# Side-chain swaps in a minibinder against a molybdopterin synthase sulfur carrier subunit

The target was the molybdopterin synthase sulfur carrier subunit from an Actinomycetes bacterium.

Target sequence: MQQVQVHLFAGARATSSDVIEVSPGTLTSVLEQCIAKYPSLSQAIPQCAYLVNGLTCGDMEQEISAGSRVDVLPRFAGGA

Starting binder sequence: MNEFLRMVRLGILRLFELLKQGNATKESRKDILIEQFSGAADSERGRKGRELAKSMSAEEMAKYSPEELFEIFEKYMN

Predicted structure:
Amino acid sequence: MQQVQVHLFAGARATSSDVIEVSPGTLTSVLEQCIAKYPSLSQAIPQCAYLVNGLTCGDMEQEISAGSRVDVLPRFAGGA
Amino acid sequence: MNEFLRMVRLGILRLFELLKQGNATKESRKDILIEQFSGAADSERGRKGRELAKSMSAEEMAKYSPEELFEIFEKYMN
Repeated sequence: MQQVQVHLFAGARATSSDVIEVSPGTLTSVLEQCIAKYPSLSQAIPQCAYLVNGLTCGDMEQEISAGSRVDVLPRFAGGA
Repeated sequence: MNEFLRMVRLGILRLFELLKQGNATKESRKDILIEQFSGAADSERGRKGRELAKSMSAEEMAKYSPEELFEIFEKYMN
């Protein structure tokens, strides 16, 4: 059974690996599964931009199919 | 280089790495930068960065190395 691979930007890494494998579901479900595995991500992930198979995705209810790649990229903060 | 500019530089470098891997497209580069600058839209430099990302065409962005693109953003935001 294929999983969804979530690739984290280095600054968000919670493990020795930059990739988390989770079950298919909505983008919300995919991100929540990552947080469930690594609770430290709960503060970083909601503030990020997301790519689904190389394209930006703003629809948190978009269904993410088995075998998909999701990239989680930080948004820039500060700017003073 | 201040922390904001360092974060922008690293973000652009990472984005180009994704493009090289085939895990982002040239078309999505613009959209990704726009989204990334939205986190700083309450500041002058963040607004300028987002404005530049919106105004530059995908074809124009494709002309530059990651270092060149960062320098363009840096000059515009400062």

All structures and outcomes here came from computation, so each verdict reflects a predicted interface and no measured affinity.

## Step 1: Arg14→Val and Thr25→Gln

Swapping the binder's Arg14→Val and Thr25→Gln was predicted to be strongly deleterious. Arg14, in helix 1, had rested against the target's Phe9, while Thr25, in the following loop, only grazed the target's Gly54. The variant could not be placed reliably on the target, and neither swap could be blamed individually. The starting design remained the baseline.

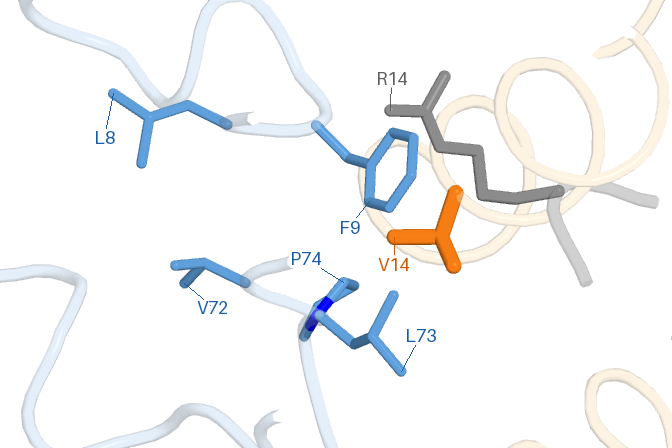
Arg14→Val near the target's Phe9 and Leu73, with the old side chain gray, the new one orange and target residues blue. Each close-up shows one of several predicted models, with close polar atoms joined by dashes; the text follows the consensus of the predictions, so the two can differ.

## Step 2: Ile32→Thr

Ile32→Thr, in helix 2, was predicted to be neutral. Isoleucine had packed against the target's Leu51 and Thr56. Threonine kept the Leu51 contact and hydrogen-bonded to Thr56, a polar interaction that may have offset its smaller nonpolar surface. The baseline kept isoleucine.

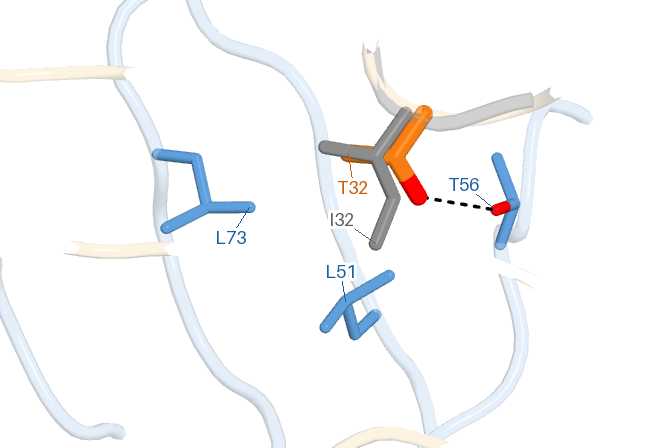
Ile32→Thr with the target's Leu51, Thr56 and Leu73.

## Step 3: Arg14→Asn

With Arg14→Asn alone, predicted affinity hardly moved. Asparagine retained the contact with the target's Phe9, added Ala10 and Leu73, and hydrogen-bonded to the Ala10 backbone. Meanwhile, the binder's Ser28 lost its hydrogen bond to the target's Gly54. Gains and losses apparently balanced, and a positive charge here seemed dispensable. The swap was not adopted.

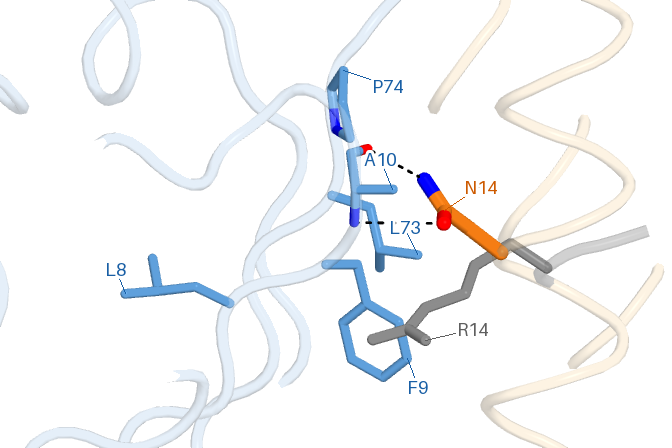
Arg14→Asn with the target's Phe9, Ala10 and Leu73.

## Step 4: Asn23→Leu

The loop swap Asn23→Leu was predicted to diminish binding. Asparagine had lain against the target's Arg69, whereas the leucine variant had no dependable bound arrangement. A nonpolar side chain may have been a poor neighbour for that charged residue. Asparagine stayed.

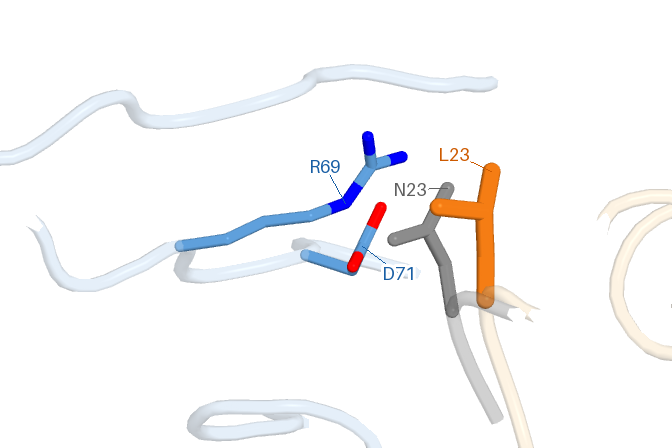
Asn23→Leu with the target's Arg69 and Asp71.

## Step 5: Glu35→Val and Gln36→Phe

Predicted affinity fell sharply with Glu35→Val and Gln36→Phe, both in helix 2. Glu35 had touched the target's Ala49 and formed a salt bridge with its Arg75. Gln36 had packed against the target's Phe76 and hydrogen-bonded to the backbones of Pro74 and Phe76.

No trustworthy complex emerged. Losing the charge pair or introducing a bulky ring could each have been responsible, and both swaps were discarded.

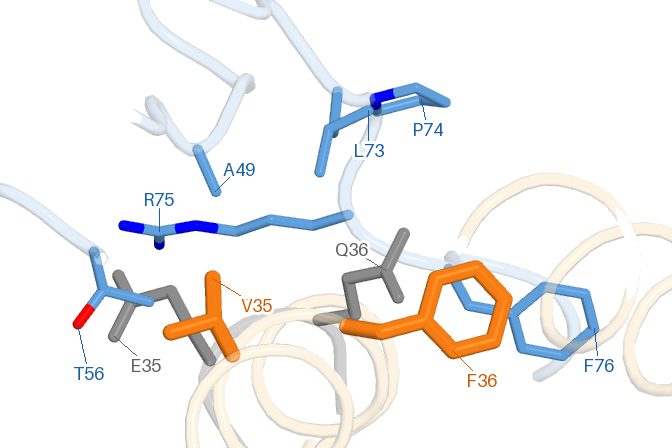
Glu35→Val and Gln36→Phe with the target's Ala49, Pro74, Arg75 and Phe76.

## Step 6: Ala24→Met and Ser43→Val

Together, the loop swaps Ala24→Met and Ser43→Val were predicted to be neutral. Alanine had only brushed the target's Gly54, while the longer methionine reached its Leu51. Serine had hydrogen-bonded to the backbone of the target's Gly79, but valine, lacking a hydroxyl, made no lasting contact. The binder's Ala40 also lost its backbone bond to the target's Phe76. One swap may have cancelled the other, and neither was kept.

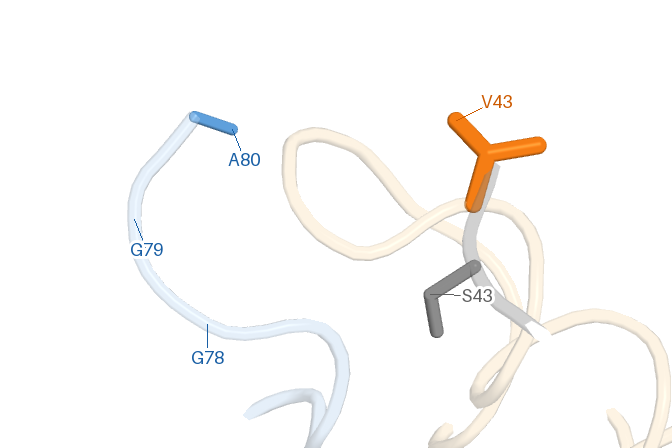
Ser43→Val with the target's Gly78, Gly79 and Ala80.

## Step 7: Asp31→Leu and Glu35→Gln

Asp31→Leu with Glu35→Gln, in helix 2, was predicted to be deleterious. Asp31 had made only glancing contact with the target's Thr56. Glutamine preserved the size of Glu35 but removed the charge that had paired with the target's Arg75. That was a plausible cause, although the paired swaps and an uncertain binding position left the question open. The baseline stood.

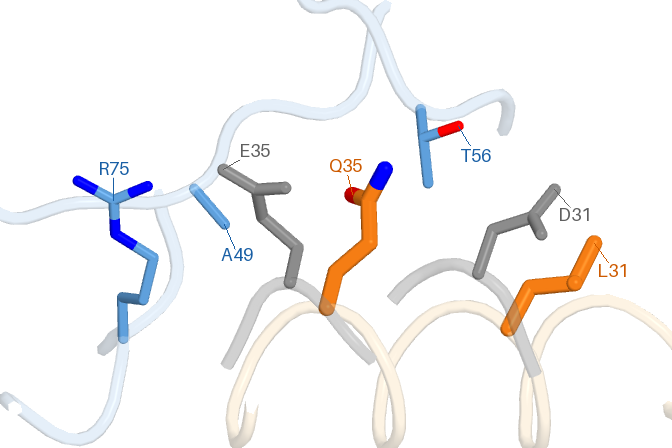
Asp31→Leu and Glu35→Gln with the target's Ala49, Thr56 and Arg75.

## Step 8: Gln36→Leu

Gln36→Leu was predicted to boost binding. Leucine gave up glutamine's hydrogen bond to the backbone of the target's Pro74, but packed against both Leu73 and Phe76 on the target. The backbone-to-backbone bond with Phe76 survived. Covering these nonpolar side chains was apparently worth more than the lost polar interaction. Leu36 entered the baseline.

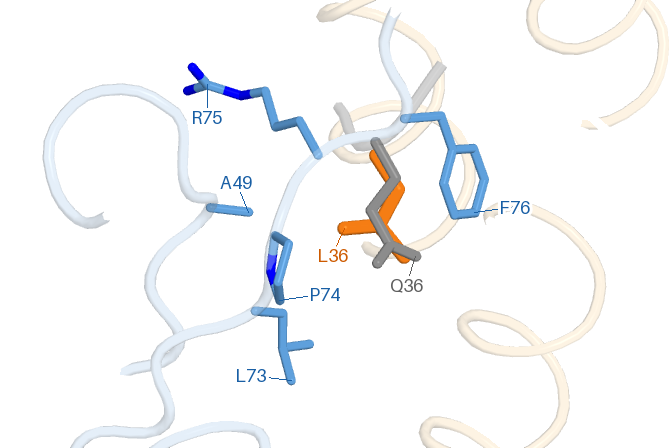
Gln36→Leu with the target's Leu73, Pro74 and Phe76.

## Step 9: Phe4→Leu and Arg45→Tyr

A steep fall in predicted affinity followed Phe4→Leu and Arg45→Tyr. Phe4, in helix 1, had lain against the target's Gly78 and Gly79, and Arg45, in helix 3, had hydrogen-bonded to the Gly79 backbone. Both swaps thus altered the hold on the target's flexible tail. With no credible complex to inspect, their effects could not be separated, and both were dropped.

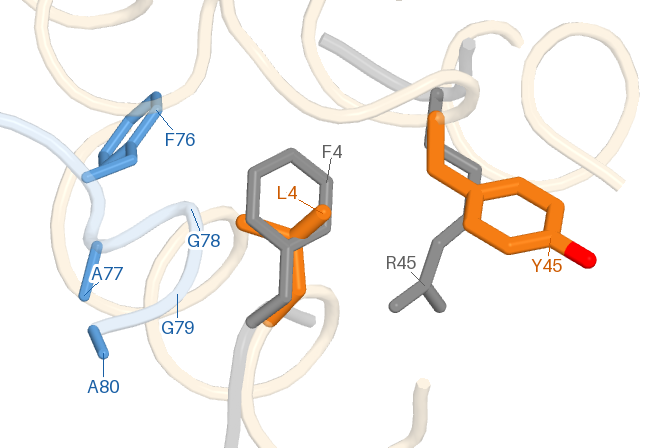
Phe4→Leu and Arg45→Tyr with the target's tail from Phe76 to Ala80.

## Step 10: Ser28→Thr

Ser28→Thr, in helix 2, was predicted to diminish binding. Threonine kept serine's hydrogen bond to the backbone of the target's Gly54 and added contact with its Leu55, so the contacts did not explain the decline. Serine was retained.

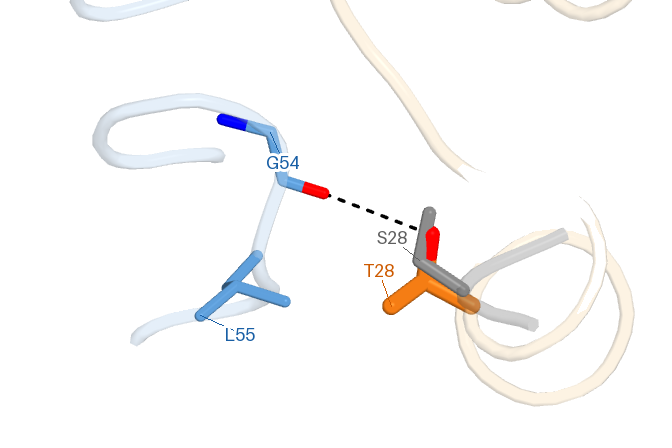
Ser28→Thr with the target's Gly54 and Leu55.

## Step 11: Ile32→Met

Predicted affinity rose with Ile32→Met. Methionine preserved isoleucine's contacts with the target's Leu51 and Thr56, extended to its Ala49 and Tyr50, and made a backbone hydrogen bond to Thr56. The binder's Leu15 also met the target's Leu73. A long, flexible side chain probably followed this strand's surface better than the shorter, branched isoleucine or threonine. Met32 joined Leu36 in the baseline.

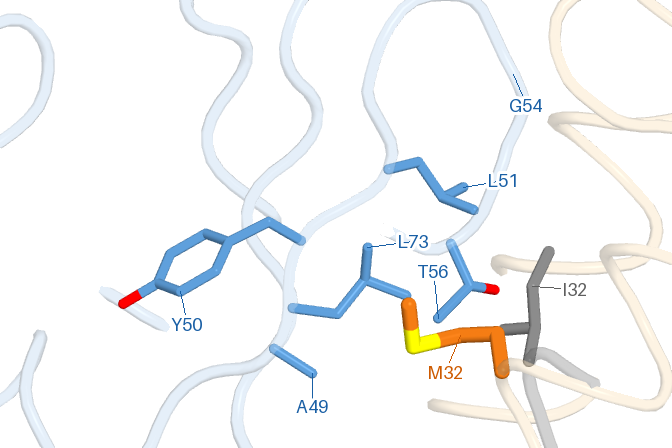
Ile32→Met with the target's Ala49, Tyr50, Leu51 and Thr56.

## Step 12: Asn23→Leu

On the updated baseline, Asn23→Leu was again predicted to be deleterious. This time leucine could be seen against the target's Arg69, just as asparagine had been, so no missing contact at this position accounted for the result. The repetition suggested a preference for a polar group beside the arginine. Leucine was again set aside.

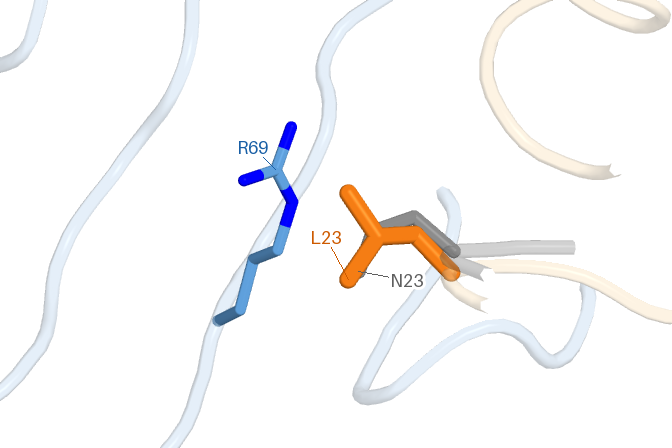
Asn23→Leu with the target's Arg69.

## Step 13: Asn23→Gln and Ala24→Ile

Asn23→Gln combined with Ala24→Ile was predicted to be beneficial. Glutamine kept an amide next to the target's Arg69. Isoleucine packed against the target's Leu51 and Gly54, where alanine had scarcely reached Gly54.

Added nonpolar coverage was an attractive explanation, but neither swap was tested alone, and Met24 had also reached Leu51 in the neutral pair of step 6. Gln23 and Ile24 were carried forward together.

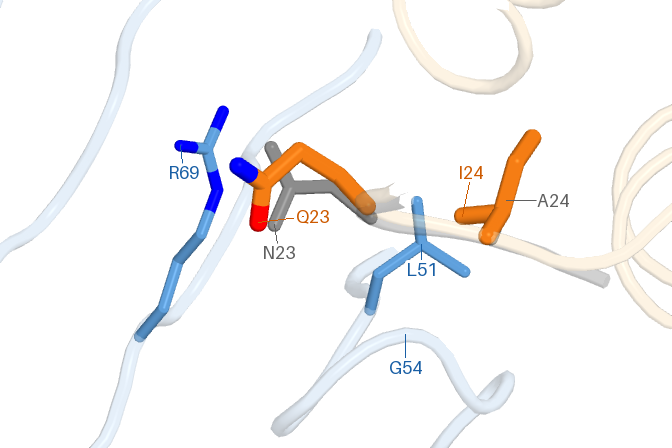
Asn23→Gln and Ala24→Ile with the target's Leu51, Gly54 and Arg69.

## Step 14: Phe4→Arg and Leu33→Glu

Phe4→Arg and Leu33→Glu were predicted to diminish binding greatly. In this baseline, Phe4 from helix 1 and Leu33 from helix 2 both packed against the target's Phe76. Arginine lay against the target's Ala80 instead, and glutamate found no stable partner.

The binder's Met7 and Leu36 also lost contact with Phe76, and its Ala40 lost the backbone bond to it. The charged pair seemed to have disrupted the hydrophobic pocket around that ring, although each swap's share was unknown. Neither was adopted.

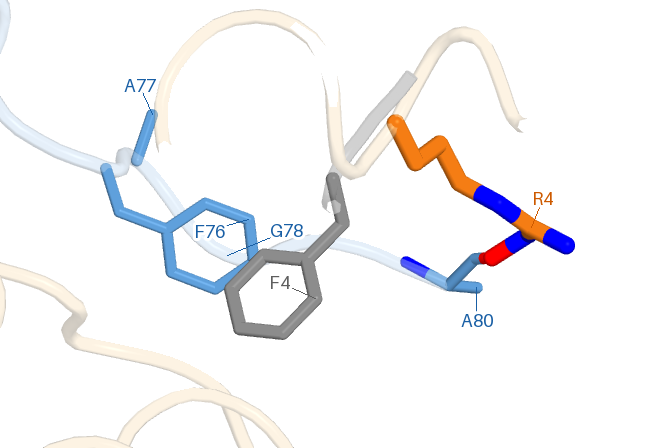
Phe4→Arg with the target's Phe76, Ala77, Gly78 and Ala80.

## Step 15: Glu35→Arg

On its own, Glu35→Arg was predicted to be strongly deleterious. Glutamate had held the target's Arg75 through packing, a salt bridge and a backbone hydrogen bond. Arginine kept only the contact with the target's Thr56, and the binder's Ser38 lost its hydrogen bond to Arg75 as well.

Replacing attraction with like charges probably caused the fall. Together with the valine and glutamine variants, this argued for an acidic residue here. Glu35 remained.

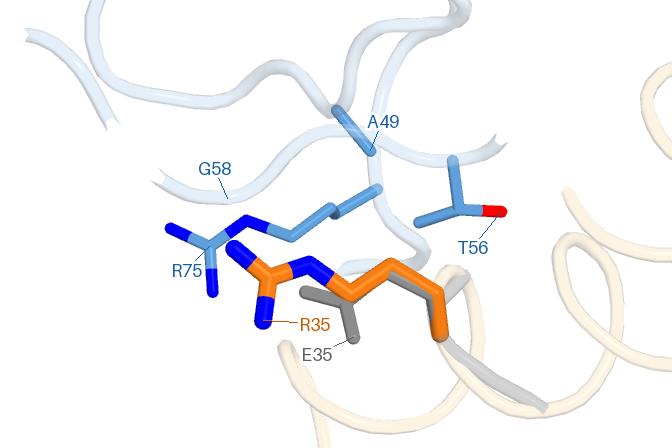
Glu35→Arg with the target's Thr56 and Arg75.

## Step 16: Arg45→Lys

Arg45→Lys left predicted affinity essentially unchanged. Arginine had only skimmed the target's Ala80 in this baseline, and lysine rested against its Gly79. Either long, positive side chain seemed acceptable beside the tail. The baseline kept arginine.

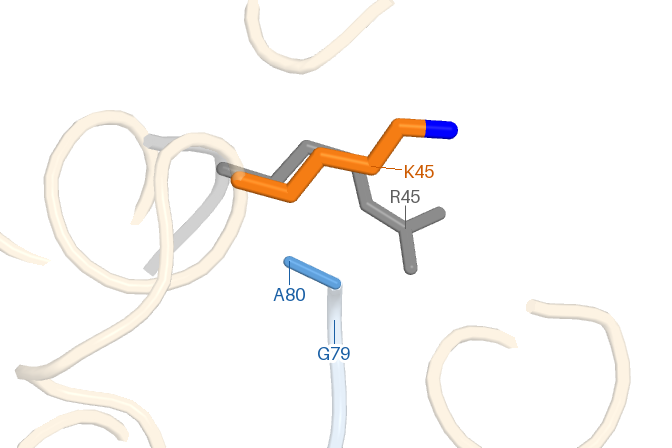
Arg45→Lys with the target's Gly79 and Ala80.

## Step 17: Leu36→Ile

Leu36→Ile brought a large drop in predicted affinity. Isoleucine kept the packing and backbone bond with the target's Phe76 but lost its Leu73, and the binder's Leu33 came away from Phe76. Because the side chains are isomers, shape was the likely cause: isoleucine branches closer to the backbone, which changes its reach and suits a helix less well. Leucine stayed.

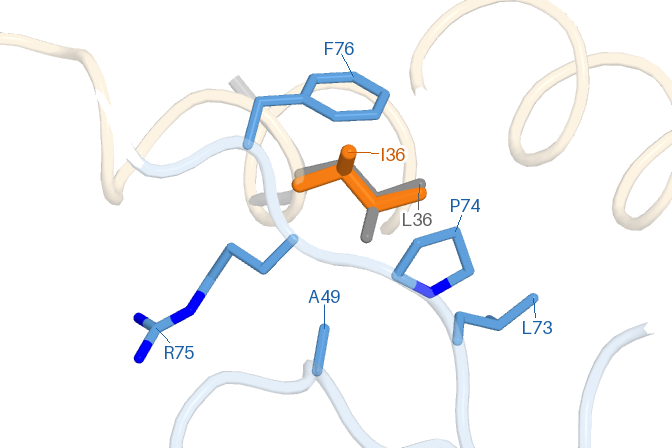
Leu36→Ile with the target's Leu73 and Phe76.

## The resulting design

The best design was the baseline from step 13, carrying Asn23→Gln, Ala24→Ile, Ile32→Met and Gln36→Leu. Its predicted affinity was far above that of the starting design, and its interface was modelled with confidence.

Final binder sequence: MNEFLRMVRLGILRLFELLKQGQITKESRKDMLIELFSGAADSERGRKGRELAKSMSAEEMAKYSPEELFEIFEKYMN

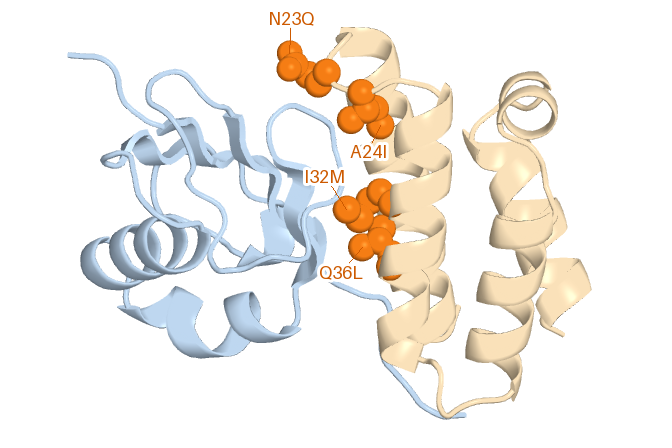
The whole final complex, with the target pale blue, the binder pale orange and side chains that differ from the start as orange spheres.

## What this target wants from a binder

The predictions favored a hydrophobic pocket around the target's Phe76, built from the binder's Phe4, Met7, Val8, Leu33, Leu36 and Phe37, with backbone hydrogen bonds from positions 36 and 40. Leucine suited position 36 best, spanning the target's Leu73 and Phe76.

They also favored flexible, nonpolar Met32 over the target's Ala49 and Leu51, acidic Glu35 opposite its Arg75, and small Ser28 at its Gly54 backbone. In the binder's loop, polar Gln23 beside the target's Arg69 and nonpolar Ile24 against its Leu51 were favored as a pair. Binder positions 14 and 45 tolerated asparagine and lysine, respectively.

The changes to avoid, by these predictions, were charges introduced together at binder positions 4 and 33, charge reversal at 35 (and probably neutralization), leucine at 23, threonine at 28 and isoleucine at 36.